# Mutating a nanobody against a Thalassomonas GNAT family N-acetyltransferase

Target N-acetyltransferase: MLNIRQGSFEEAIAVKAGIPEMHGSETVKDLLARIGSSPYLLLVAEVDGELAGFKLGYETSGAEGTFYSWQGGVLPAYRSGGIAKKLLLAQESQVAELGYKRITVKSMNRYPHMMKMLLSNGYQISGYQEKTSPVDAKISFQKLLIPA

Starting nanobody (VHH): QVQLVESGGGSVQAGGSLRLSCAASGQTSNVRIMGWFRQAPGKEREGVAALRREGGSTYYADSVKGRFTVSLDNAKNTVYLQMNSLKPEDTALYYCAAGNGLLVERIVADQFRYWGQGTQVTVSA

Co-folded model of the target and the binder:
Amino acid sequence: MLNIRQGSFEEAIAVKAGIPEMHGSETVKDLLARIGSSPYLLLVAEVDGELAGFKLGYETSGAEGTFYSWQGGVLPAYRSGGIAKKLLLAQESQVAELGYKRITVKSMNRYPHMMKMLLSNGYQISGYQEKTSPVDAKISFQKLLIPA
Amino acid sequence: QVQLVESGGGSVQAGGSLRLSCAASGQTSNVRIMGWFRQAPGKEREGVAALRREGGSTYYADSVKGRFTVSLDNAKNTVYLQMNSLKPEDTALYYCAAGNGLLVERIVADQFRYWGQGTQVTVSA
Repeated sequence: MLNIRQGSFEEAIAVKAGIPEMHGSETVKDLLARIGSSPYLLLVAEVDGELAGFKLGYETSGAEGTFYSWQGGVLPAYRSGGIAKKLLLAQESQVAELGYKRITVKSMNRYPHMMKMLLSNGYQISGYQEKTSPVDAKISFQKLLIPA
Repeated sequence: QVQLVESGGGSVQAGGSLRLSCAASGQTSNVRIMGWFRQAPGKEREGVAALRREGGSTYYADSVKGRFTVSLDNAKNTVYLQMNSLKPEDTALYYCAAGNGLLVERIVADQFRYWGQGTQVTVSA
């Protein structure tokens, strides 16, 4: 049974450790340092009580009402069940309920599945940062949130 | 930088009451949750009560529900813990904590960035 709930940074690190493209030495202290004092939301997805995914974002400094969807992932064993989309929608719903007007996401041309999911769920491209190779170009997305 | 200063601890007989206070100062605008933890000697620190500053949502550990009440005075940036019907097992060092997380559905220590030095509560049988 899928359950999406408030998570801890320890749980986020545990999920990341199981995701090959995200495997690294990032610690709870590293996550806290990046977030700084910004208000943040950390969600985890559980399937039958086992961690399956996470989603982490924080309020954009200097841009009132804007929430930045920073990172997230789903363990390989739990992919294909729509958990990534469900985490995205839960994040949107929660921050809309908290009064945020806009959510932003960054992706890259090298991640076409993520970009398709964003566009299919109402995100619009808001910026393009050119790089030497097109696959490394950073693509900014945004979605206006409907007040709860 | 946020500083938290607890007060109101002390000794009381079982069945008595105490009210803890925790004054927050510094850059408190992004503090979204505040709460209380406690640690008895030889035990792990545990969450006691927490609240969300906006909207007033509260959470209590099962061991204190009905006996403890957490509240906030936003004008003074002060969170309170009213402790009634105290028991010897409530004896612990009580810490005020504050953080920038947007939810309080459960009390998880890594959500709280800022911590007080603690105030001792001792409940005699």

The site spans the target's R5 to E11 and G36 to L41, both part strand and part loop, the first running into a helix. Target E59, F67, Q94, L98 and Y100 lie alongside. The binder makes most of its contacts through CDR3, while CDR1 reaches target S37, P39 and E59. Numbering is sequential along each chain and follows no antibody scheme.

Every structure and effect here is computed, and none is confirmed by experiment. Each step mutates the template, the best design so far, beginning with the starting nanobody.

## Step 1: L102A, V104L, Q111L

L102A, V104L and Q111L leave the binder's predicted hold looser than the template's. Binder L102 lies against target P39, Y40, L98 and Y100. Alanine keeps the backbone hydrogen bond with Y40 and reaches Q6 and L41, but gives up P39 and Y100. Binder L104 newly meets target Q94, E97 and L98, while L111 loses glutamine's hydrogen bond to Q6. The pose shifts. Thinner hydrophobic packing at 102 is a plausible cause, though not isolated. The template stays.

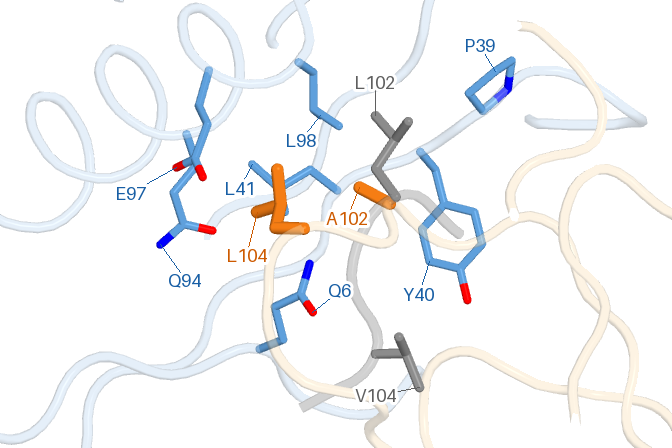
Binder L102A and V104L near target Y40, Q94 and L98, with old side chains gray, new ones orange and target residues blue. Only one of the repeated predictions is pictured each time, with dashes for its possible hydrogen bonds; the text follows the consensus of the predictions, so the two can differ.

## Step 2: R106K, R113Y

With R106K and R113Y, the modelled interaction is severely undermined. Binder K106 loses arginine's salt bridge to target E11 but stays near the positive R5. Binder Y113 trades a hydrogen bond to the target's G36 backbone for contact with L32. Elsewhere, binder L103 comes away from target Q6. Either mutation could be responsible, and neither is kept.

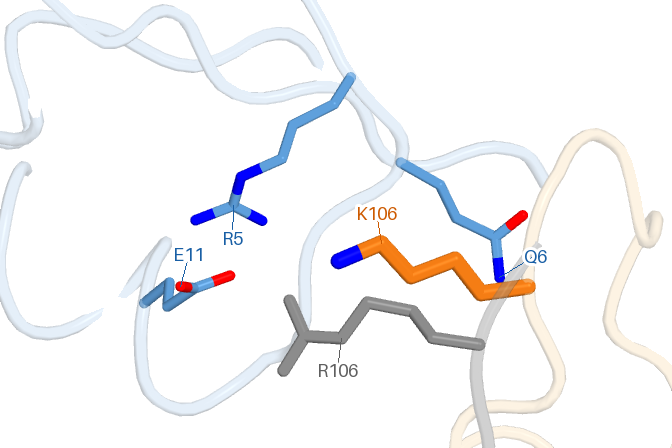
Binder R106K with target R5, Q6 and E11.

## Step 3: N30P

Judged against the template, the N30P variant's predicted hold is firmer. In CDR1, asparagine touches target S37 and P39 and hydrogen-bonds to the S37 backbone, whereas proline simply rests on S37. The salt bridge from binder R32 to target E59 also disappears. These losses do not explain the gain, though proline may usefully stiffen the loop. N30P enters the template.

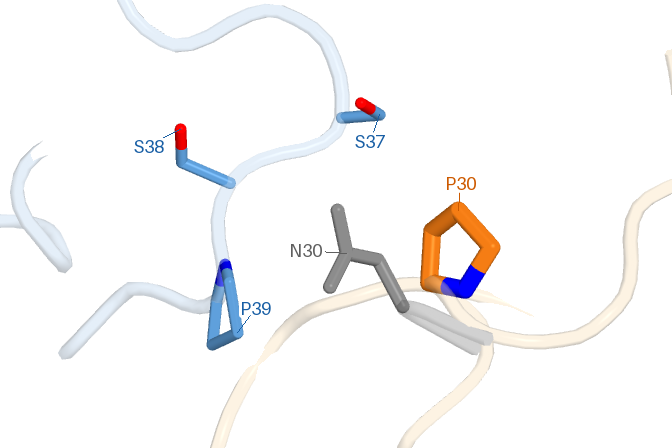
Binder N30P beside target S37, S38 and P39.

## Step 4: R52V, N100Y, R113G

R52V, N100Y and R113G leave the expected hold far looser, and the variant cannot be placed reliably. In the template, binder R52 in CDR2 touches target L98, N100 hydrogen-bonds to the backbone of target G36, S38 and Y40, and binder R113 bonds to G36. Tyrosine may be too bulky to sit so near that loop, but its effect is not separable. All three are dropped.

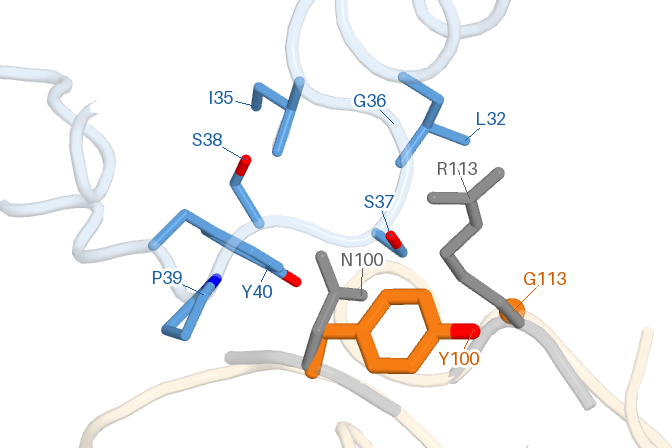
Binder N100Y and R113G along target G36 to Y40.

## Step 5: G101K, V108I

G101K and V108I weaken the computed interaction. Where glycine only grazes target Y40, binder K101 lies against it and hydrogen-bonds to the G7 backbone. Binder I108, however, loses valine's contact with target S8, and the backbones of binder L103, E105 and R106 lose their bonds to target Q6. The new contacts seem not to repay these losses. The template is unchanged.

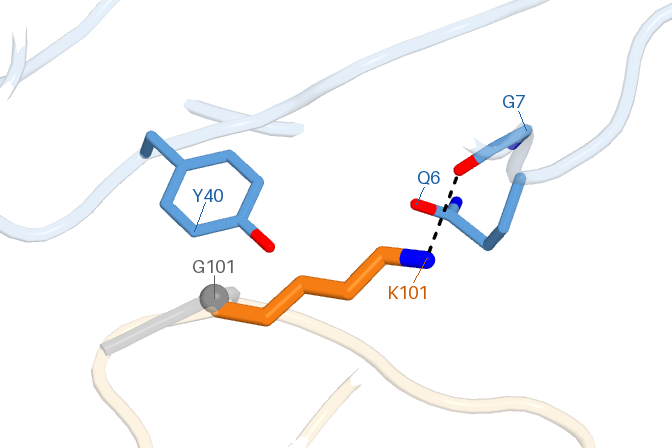
Binder G101K with target Q6, G7 and Y40.

## Step 6: R52Q, N100R

Against the template, the R52Q and N100R variant has a much looser predicted hold. No dependable pose shows what becomes of binder R52's contact with target L98, or N100's bonds to the target backbone. Crowding at 100 would fit both this result and step 4, but both variants also lose R52. Neither mutation is retained.

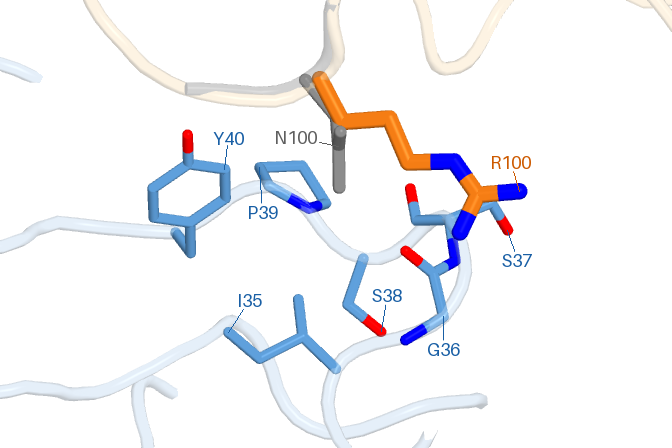
Binder N100R, laid onto the template's pose, beside target G36 to Y40.

## Step 7: L103N

L103N alone leaves the modelled hold far looser. Asparagine still touches target Q6 and L41 and adds a hydrogen bond to Q94, but the backbone bond to Q6 goes, as does the bond from binder D110 to target E10. The likely lesson is that the surface beside L41 prefers a hydrocarbon, since burying an amide costs it favorable contacts with water. The template keeps leucine.

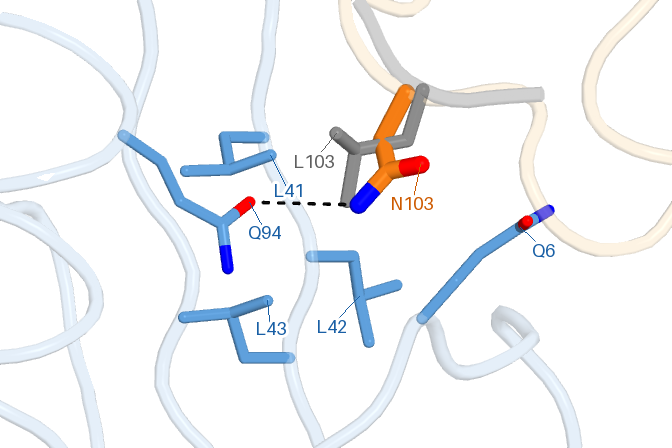
Binder L103N among target Q6, L41 and Q94.

## Step 8: R113E

Due to R113E, the predicted interaction is badly undermined. Glutamate cannot donate arginine's hydrogen bond to the target's G36 backbone, and instead touches L32 and bonds to Y40. Binder N100 loses its bonds to target G36 and S38 while gaining a bond to S37. A negative charge near these backbone carbonyls may disturb the network. The mutation is discarded.

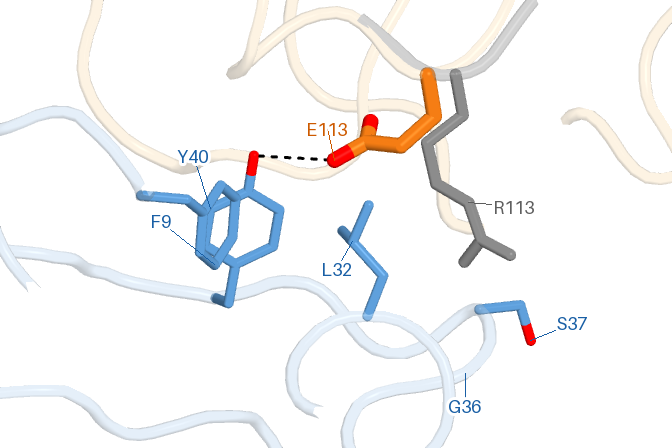
Binder R113E with target L32, G36 and Y40.

## Step 9: R32N, L102S

Compared with the template, the R32N and L102S variant is expected to hold much more loosely, and its placement is uncertain. Binder R32 ordinarily leans on target P39, while L102 covers P39, Y40, L98 and Y100. A small polar serine probably serves that hydrophobic patch poorly, echoing step 1, although R32N may contribute. The template stands.

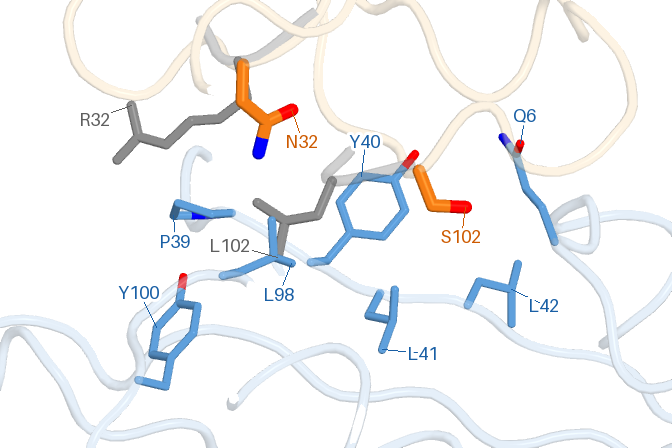
Binder L102S and R32N, overlaid on the template's pose, near target P39, Y40, L98 and Y100.

## Step 10: D110K, Q111S

D110K and Q111S leave the computed hold far looser, with no trustworthy pose. In the template, binder D110 accepts hydrogen bonds from the backbone of target F9 and E10, and binder Q111 bonds to target Q6. Aspartate suits the exposed NH groups at the start of a helix, so losing this cap is a likely cost, though not tested alone. Both mutations are dropped.

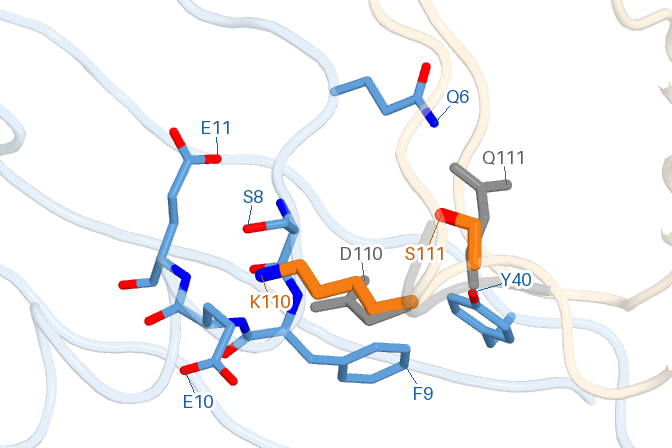
Binder D110K and Q111S, laid onto the template's pose, with target Q6, S8, F9 and E10.

## Step 11: G101L, R113Q

With G101L and R113Q, the predicted interaction is reinforced. Binder L101 settles against target Y40, which glycine hardly reaches, while Q113 gives up target G36 and finds no lasting partner. Binder L102 gains target F67, Q111 exchanges its bond to Q6 for a backbone bond to Y40, and E105 loses a backbone bond to Q6. Better packing around Y40 probably drives the gain, and arginine at 113 appears dispensable here. Both mutations join the template.

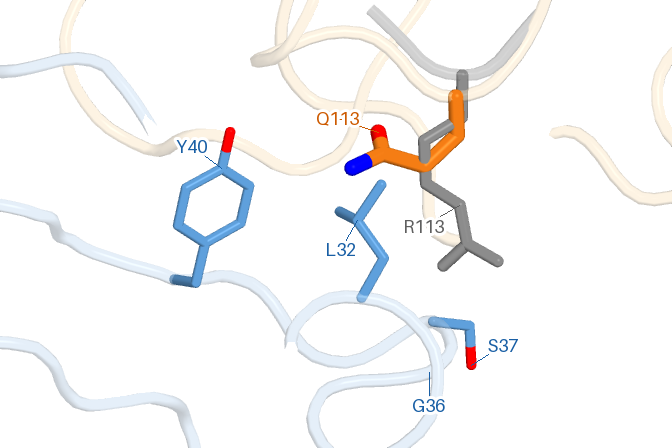
Binder R113Q with target L32, G36 and Y40.

## Step 12: P30N, L103I, R106H

Judged against the template, the P30N, L103I and R106H variant's modelled hold is about the same. Binder N30 regains target P39 and the bond to the S37 backbone. Binder I103 keeps target Q6 and L41, adding a backbone bond to Q6 but losing Q94. Binder H106 sheds both a backbone bond to Q6 and arginine's like-charge approach to target R5. Gains and losses may cancel, and the template stays.

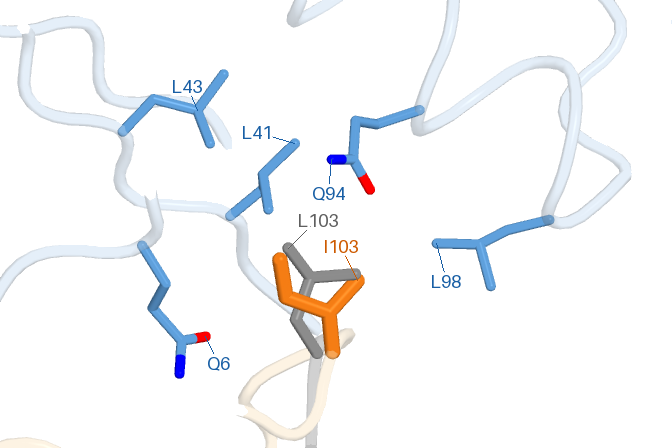
Binder L103I among target Q6, L41 and Q94.

## Step 13: N100T, L103I, R106H

N100T, L103I and R106H leave the predicted hold tighter. Binder T100 keeps hydrogen bonds to the backbone of target S38 and Y40, giving up those to G36 and S37. Binder I103 stays on target Q6 and L41, and H106 again removes arginine's charge from beside target R5. This variant differs from step 12 at both 30 and 100, so threonine may help, or keeping proline may reveal a benefit from the shared mutations. All three are carried forward.

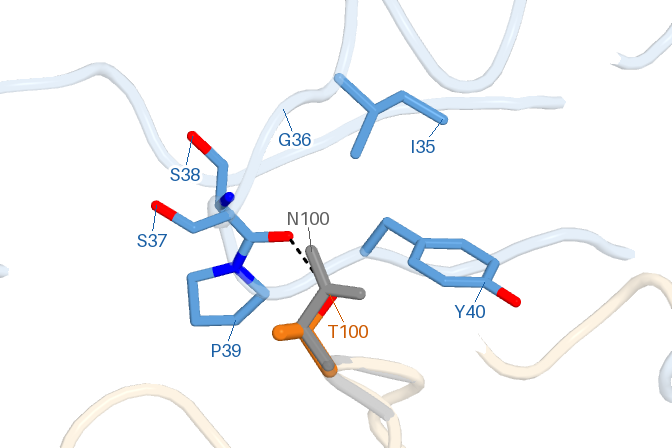
Binder N100T along target G36 to Y40.

## Step 14: L101V

Due to L101V, the modelled interaction is sharply weakened. Valine still touches target Y40, but binder V108 loses target S8, and binder Q111 loses a hydrogen bond to the target's G7 backbone. A shorter side chain that branches next to the backbone may cover Y40 less well or reshape CDR3. Leucine stays.

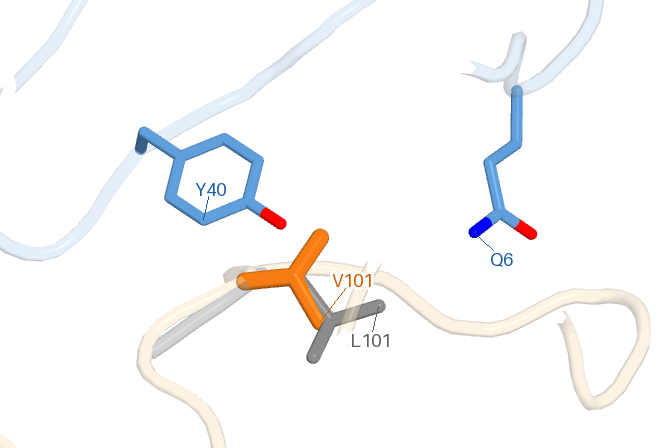
Binder L101V with target Q6 and Y40.

## Step 15: L101T, E105D

Relative to the template, the L101T and E105D variant's predicted hold is far looser. Binder T101 still meets target Y40, and D105 reproduces glutamate's contacts with Q6. Only the contact between binder T100 and target S37 goes, which hardly explains so large a drop. Threonine is shaped like valine, making position 101 the suspect. Neither mutation is kept.

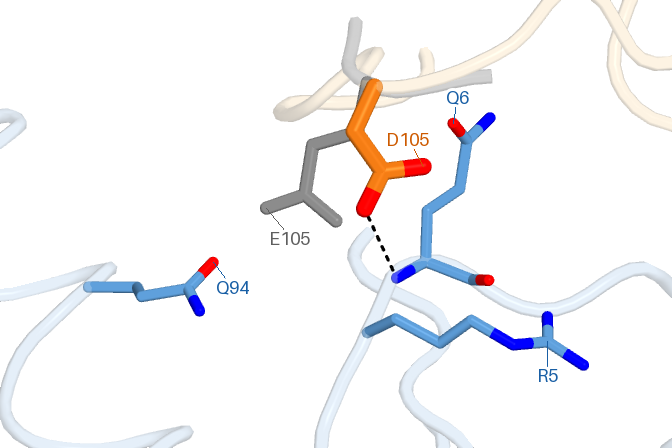
Binder E105D with target R5, Q6 and Q94.

## Step 16: L101I, D110E

L101I and D110E leave the expected hold much looser, and the binder's position is unresolved. Isoleucine puts another β-branched residue where leucine meets target Y40, while glutamate may be too long to cap the helix at target F9 and E10. Either could account for the result. The template is unchanged.

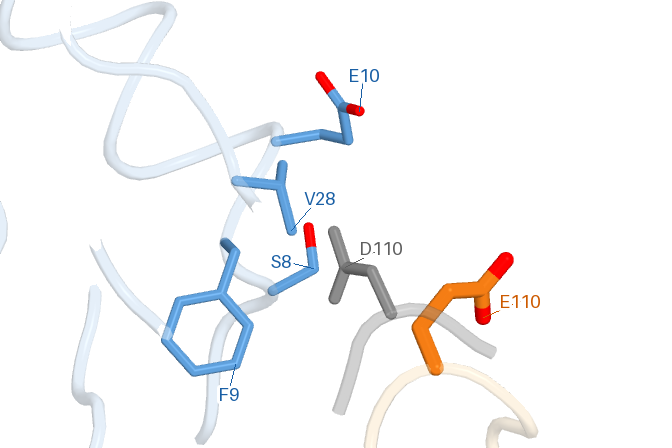
Binder D110E near target S8, F9 and E10.

## The final design and what the target wants

The best design comes from step 13 and carries N30P, N100T, G101L, L103I, R106H and R113Q. It is predicted to bind far better than the start, with a confidently modelled interface.

Final nanobody: QVQLVESGGGSVQAGGSLRLSCAASGQTSPVRIMGWFRQAPGKEREGVAALRREGGSTYYADSVKGRFTVSLDNAKNTVYLQMNSLKPEDTALYYCAAGTLLIVEHIVADQFQYWGQGTQVTVSA

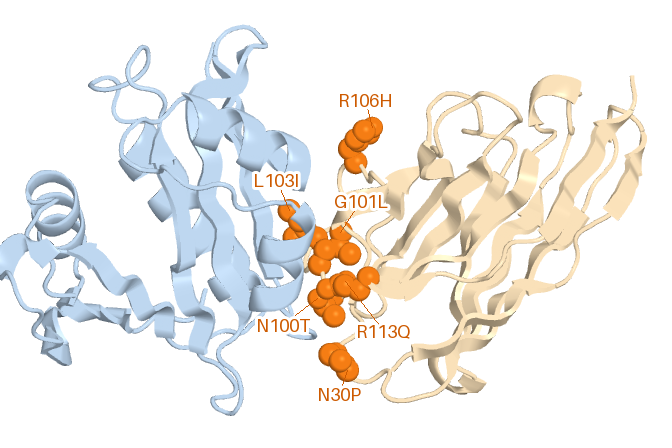
The whole final complex, with the target pale blue, the binder pale orange and side chains that differ from the start as orange spheres.

The predictions favor a hydrophobic center in CDR3, anchored by backbone hydrogen bonds from binder 100 and 102 to target Y40. They prefer leucine at 101 against Y40, leucine at 102 across target P39, Y40, F67, L98 and Y100, and leucine or isoleucine at 103 beside target Q6 and L41.

Around that center, the favored designs have a compact polar residue at binder 100 bonding to the target's S38 backbone, and aspartate at 110 capping the helix at target F9 and E10. Binder E105, V108 and Q111 follow target Q6 to S8. In CDR1, proline is preferred at 30, and binder R32 pairs with target E59 in the final model.

The clearest things to avoid, each predicted from a single mutation, are valine at binder 101, asparagine at 103 and glutamate at 113. Combined mutations argue more tentatively against bulk at 100, other β-branched residues at 101, small residues at 102 and replacing D110. Throughout, side-chain fit appears a better guide to predicted binding than added hydrogen bonds.